Scientist: How does a small helical binder grip a site where greasy side chains sit among charges and exposed backbone groups? The target is a gamma-glutamylcyclotransferase AIG2-like domain-containing protein.

Target: MMYFGYGSNLDWNDWKAYCERNGSTPDGLTEIEPAWVLGHNLKFHYHSTGRKGGAADVVPLNHYHATPGALFDLDEEGWRLMNMKEGTKGGYYEQKEVMVVRPNGEIITALTYVVCEDKIKPHYTQPTEEYAGLIQRGLLNRGLPDTGLAHSMNGTWEAPVIEHLFVYGTLMRGEVRHGELSPHIESIQDGSMHGVLYDLDHYPGIKTGEGLVYGELIKMNDVESCLNTMDSIEGFYGYGNKNSLYERTIVPVQTNQGVQWAWTYVYSGRLEDKTRIESGRWKMRSY

Starting binder, a 65-residue minibinder: MSAYLEYFFSILAQSLGERDKDGKYLKPGSPEFRKFIRSQVKENPQMYKGKKSEIDKYLEELKKR

Colleague: Mainly through its first helix, which lies across target strands and a helix end, with help from a later loop. All structures and changes in binding here are computed, not measured. Each variant is built on the best design so far, the incumbent, and judged against it.

Scientist: What happens to affinity when Met47→Ile is introduced into that binder loop?

Colleague: Predicted affinity falls. Methionine rests against the target's Arg142. Isoleucine keeps that contact and adds Glu31, but binder Leu16 loses touch with target Asn141. A branched side chain may fit here less easily than a flexible one.

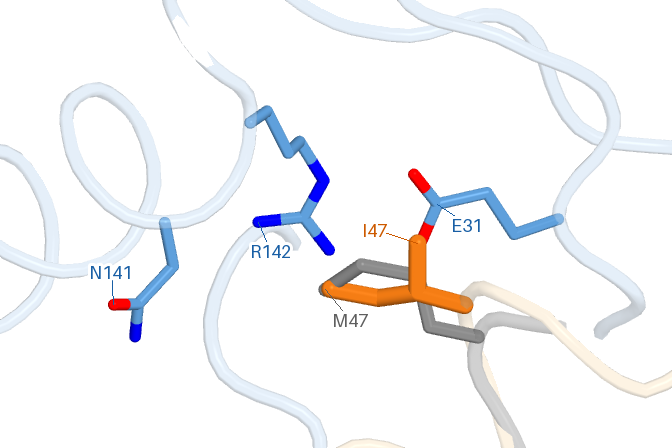
Met47→Ile near target Glu31, Asn141 and Arg142, with the old side chain gray, the new one orange and target residues blue. Dashes in these pictures mark polar contacts in a single prediction; the text counts only contacts that most of the models share.

Scientist: Do Gln14→Asp and Gln46→Glu together help or hurt?

Colleague: They hurt badly in the prediction, leaving no reliable bound arrangement. Gln14, in the first helix, hydrogen-bonds to the backbone of target Val259, while loop residue Gln46 lies against target Trp12. Both become acids, which are costly to shield from water, but either could be responsible.

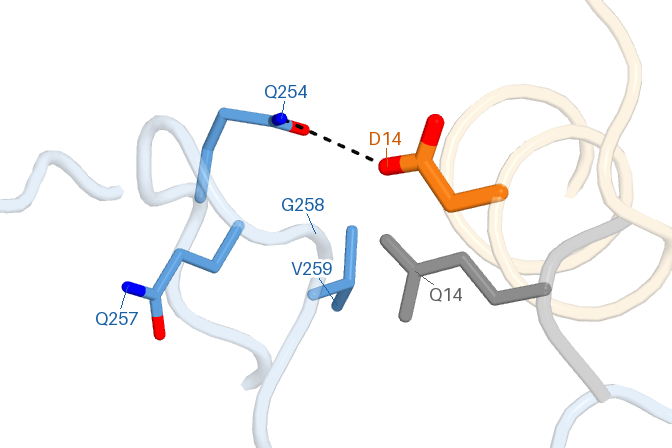
Gln14→Asp near target Gln254, Gln257, Gly258 and Val259.

Scientist: Assess Gln46→His alone: likely to gain or lose affinity?

Colleague: Likely to gain a great deal, and it becomes the incumbent. Histidine meets target Trp12 just as glutamine does, so the contacts alone don't explain the gain; perhaps a flat ring suits the indole better. Meanwhile, binder Tyr4 shifts from target Pro103 to Asn104 and His194.

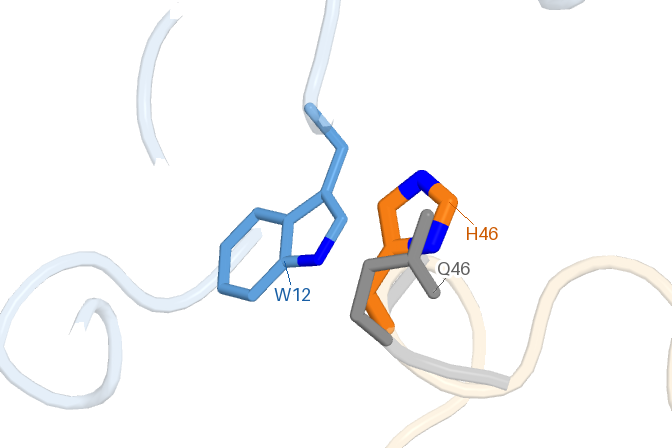
Gln46→His beside target Trp12.

Scientist: What happens with Ile11→Lys and Met47→Gly?

Colleague: Predicted affinity falls sharply, and no convincing complex emerges. Ile11, in the first helix, sits on the target's hydrophobic Val259 and Trp261, where lysine would bring a charge. Glycine removes the side chain that now touches target Glu31 and Arg142. Either could be damaging.

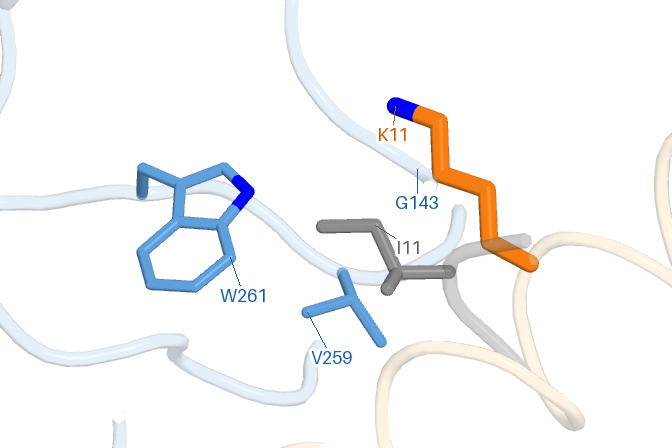
Ile11→Lys near target Gly143, Val259 and Trp261.

Scientist: Do Ser15→Ile and Leu16→Phe, both in the first helix, help or hurt?

Colleague: They are predicted to hurt considerably. Ser15 hydrogen-bonds to the backbone of target Leu140; isoleucine touches Leu140 and Gly143 but has no hydroxyl to make that bond. Phenylalanine trades leucine's contact with Leu140 for target Asn141. The missing bond is a plausible cause, though added bulk could matter too.

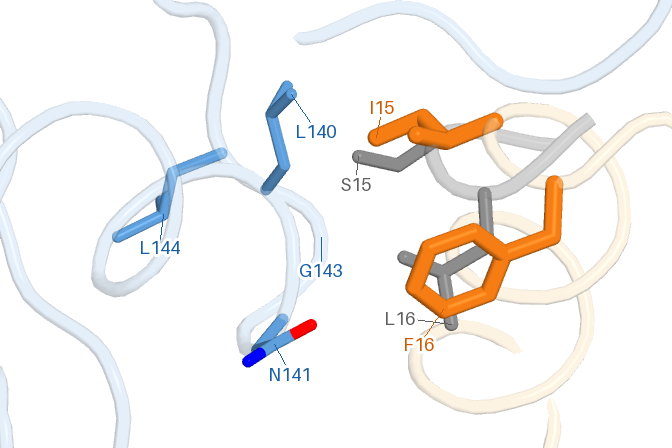
Ser15→Ile and Leu16→Phe near target Leu140, Asn141, Gly143 and Leu144.

Scientist: Is a variant with Tyr4→Leu and Ile11→Glu likely to gain or lose affinity?

Colleague: Likely to lose heavily, with no dependable placement on the target. The first helix gives up the ring that meets target Asn104 and His194, and gains an acid facing Val259 and Trp261. I suspect the charge, but the tyrosine's removal confounds that reading.

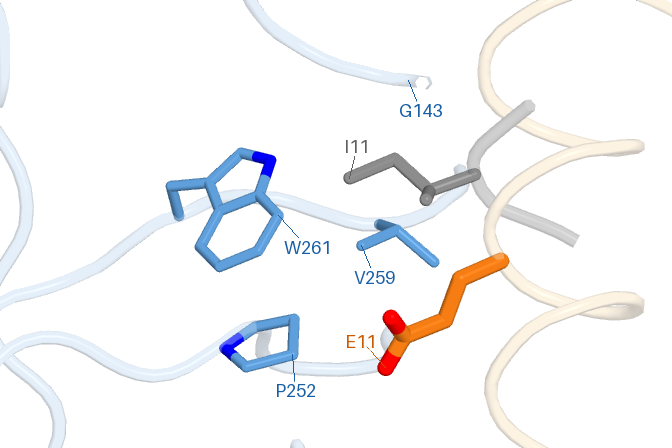
Ile11→Glu near target Gly143, Pro252, Val259 and Trp261.

Scientist: What do Ala3→Asp and Ser15→Glu do to affinity?

Colleague: Computed affinity drops steeply. Ala3, near the start of the first helix, only grazes target His194 and Glu210. Aspartate gains a backbone hydrogen bond with His194 but sits close to Glu210, a like charge. Glu15 still touches target Gly143 but lacks serine's bond to Leu140. Repulsion and the lost bond may both contribute.

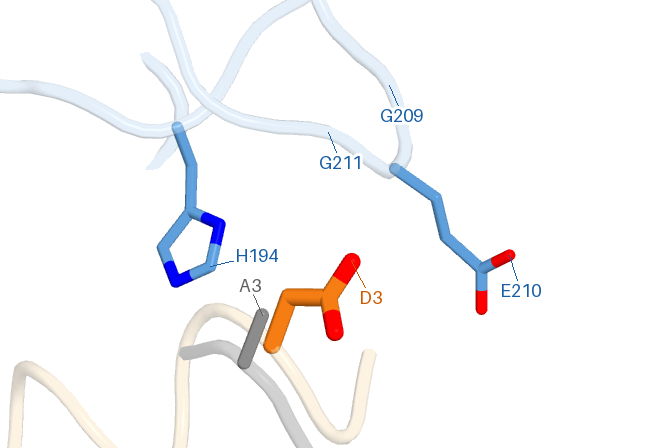
Ala3→Asp near target His194, Gly209, Glu210 and Gly211.

Scientist: Do Ile11→Trp and Leu16→Tyr help or hurt?

Colleague: The prediction is that they hurt greatly. Tryptophan keeps target Trp261 and reaches Pro34, Gly143 and Pro252, but leaves Val259. Tyrosine exchanges contact with target Leu140 for a hydrogen bond to Asn141's backbone. Binder Tyr4 changes partners, and Tyr7 loses its bond to the backbone of target Ser192. The larger rings may be displacing the helix.

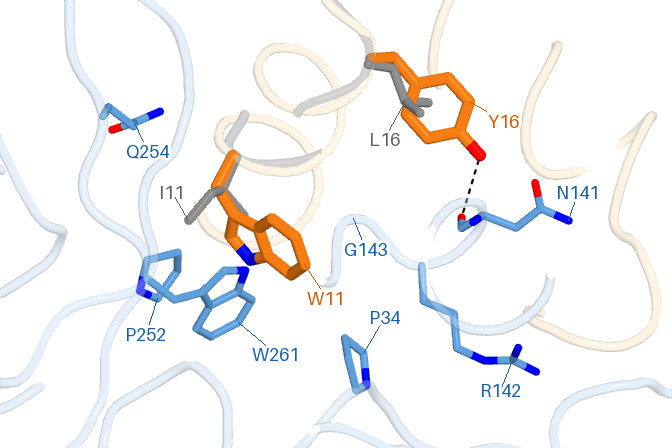
Ile11→Trp and Leu16→Tyr, with the old binder overlaid on the new pose, near target Pro34, Asn141, Arg142, Gly143, Pro252, Gln254 and Trp261.

Scientist: Assess Met47→Ile now that the binder carries His46.

Colleague: It is again likely to lose affinity. Both side chains touch target Glu31 and Arg142, so the contacts offer no explanation. Still, the result in two backgrounds suggests a preference for methionine's shape.

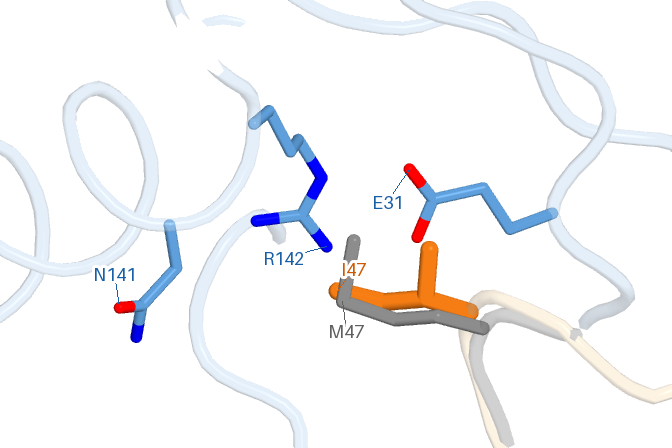
Met47→Ile in the His46 binder, near target Glu31, Asn141 and Arg142.

Scientist: What happens when Leu12→Glu and Met47→Trp are introduced?

Colleague: Predicted affinity plunges, and the bound position becomes uncertain. Leu12, in the first helix, lies against target Asn141 and Arg142, and Met47 also meets that arginine. Glutamate could in principle pair with it, but may be too buried, or tryptophan may crowd the site.

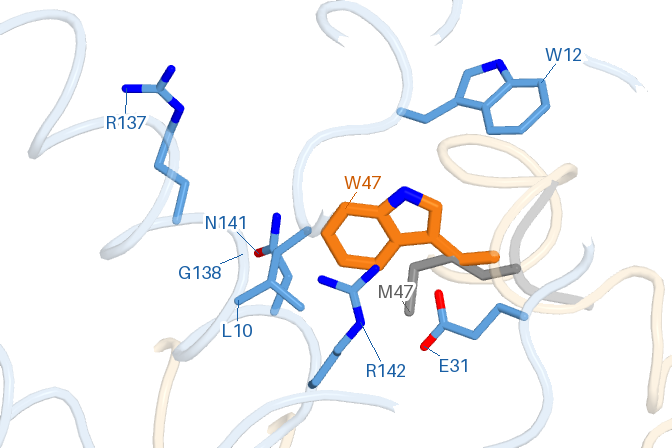
Met47→Trp amid target Leu10, Trp12, Glu31, Arg137, Gly138, Asn141 and Arg142.

Scientist: Does Ile11→Ala help or hurt?

Colleague: Neither, by prediction, so the incumbent stays. Alanine loses target Trp261, keeps Val259 and picks up Gly143. Binder Phe8 and Ser15 gain contacts with target Arg142 and Leu140, respectively, which may compensate. Isoleucine's bulk appears dispensable.

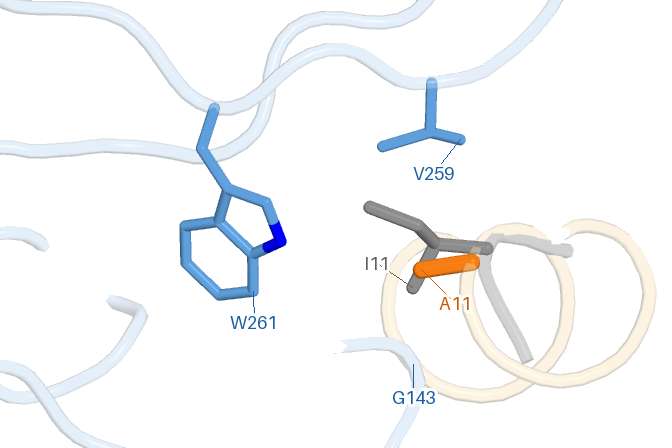
Ile11→Ala near target Gly143, Val259 and Trp261.

Scientist: Is Gln14→Arg likely to gain or lose affinity?

Colleague: Likely to lose a lot. Arginine touches target Gly258 and Val259, but hydrogen-bonds to the backbone of Thr255 instead of Val259. Farther along the helix, binder Tyr7 loses its bond to the backbone of target Ser192. Glutamine's length and neutral amide may hold the helix in a better position.

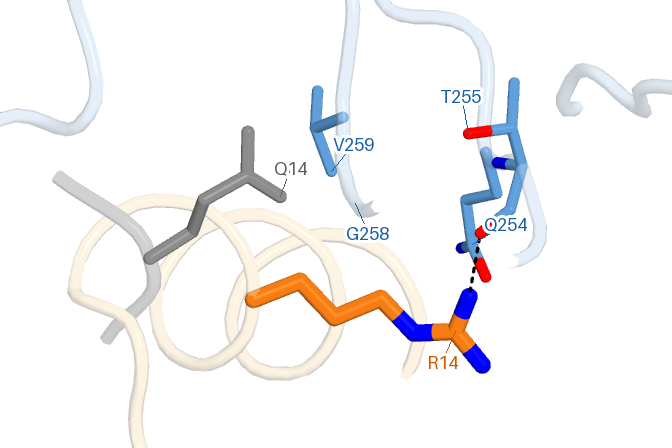
Gln14→Arg near target Gln254, Thr255, Gly258 and Val259.

Scientist: What happens to affinity with Ser2→Leu and Leu12→Val?

Colleague: Predicted affinity rises, making this the incumbent. Position 2, at the start of the first helix, has no lasting target contact either way. Valine keeps target Arg142 and releases Asn141, while binder Ser15 now also rests against target Leu140. The smaller side chain may let the helix settle, although Leu2 could contribute indirectly.

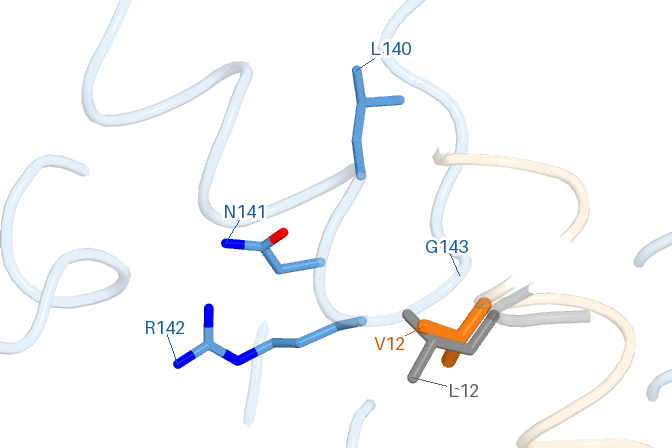
Leu12→Val near target Leu140, Asn141, Arg142 and Gly143.

Scientist: Do Tyr7→Val and Gln40→His help or hurt?

Colleague: They help in the prediction, and both are kept. In the first helix, valine gives up tyrosine's hydrogen bonds to target Ser192 and its contacts with His194 and Val253, retaining Pro252 and Gln254. In the second helix, Gln40 has no regular partner, whereas histidine hydrogen-bonds to both the backbone and side chain of target Asn141. Binder Asn44 bonds to Asn141 too. That network may outweigh the losses, but neither replacement appears alone.

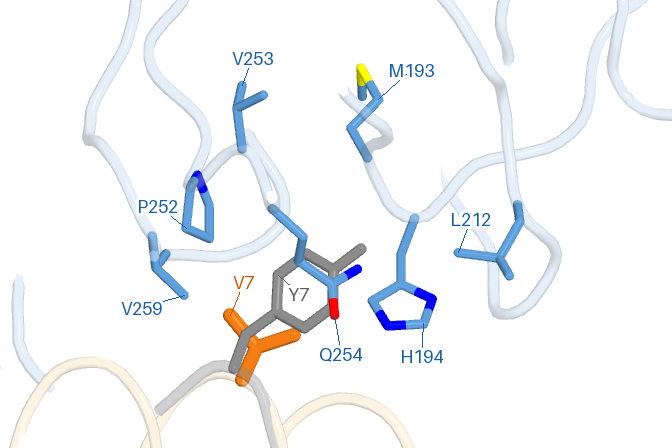
Tyr7→Val near target Met193, His194, Leu212, Pro252, Val253, Gln254 and Val259.

Scientist: Which design is best overall?

Colleague: The one carrying Ser2→Leu, Tyr7→Val, Leu12→Val, Gln40→His and Gln46→His. It has a confidently modelled interface and is predicted to bind far better than the start.

Final binder: MLAYLEVFFSIVAQSLGERDKDGKYLKPGSPEFRKFIRSHVKENPHMYKGKKSEIDKYLEELKKR

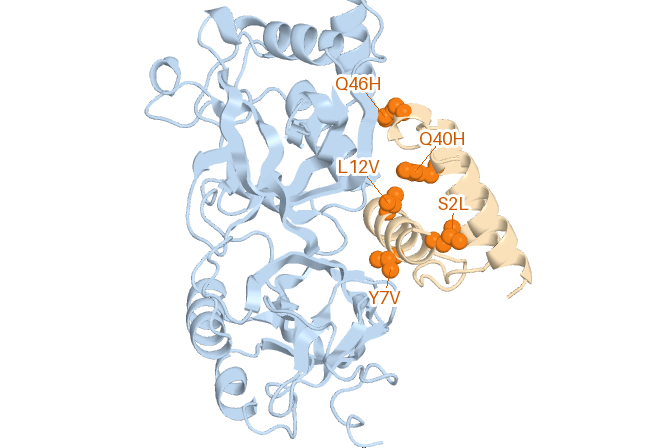
The final complex, with the target pale blue, the binder pale orange and side chains that differ from the start as orange spheres.

Scientist: So what does this target want from a binder?

Colleague: The predictions favor modest nonpolar side chains along the first helix: Val7 against target Pro252 and Gln254, isoleucine or alanine at 11 against Val259, Val12 against Arg142, and Leu16 against Leu140. Beside them, binder Gln14 and Ser15 supply neutral hydrogen bonds to the backbone of target Val259 and Leu140. Beyond that helix, they favor His46 on target Trp12, Met47 on Glu31 and Arg142, and His40 with Asn44 around Asn141, though the support for Val7, Val12 and His40 comes from paired replacements.

They argue most directly against arginine at binder position 14 and isoleucine at 47. With less certainty about individual blame, they also disfavor new charges at the interface, large rings at 11, 16 or 47, and losing the hydroxyl at 15.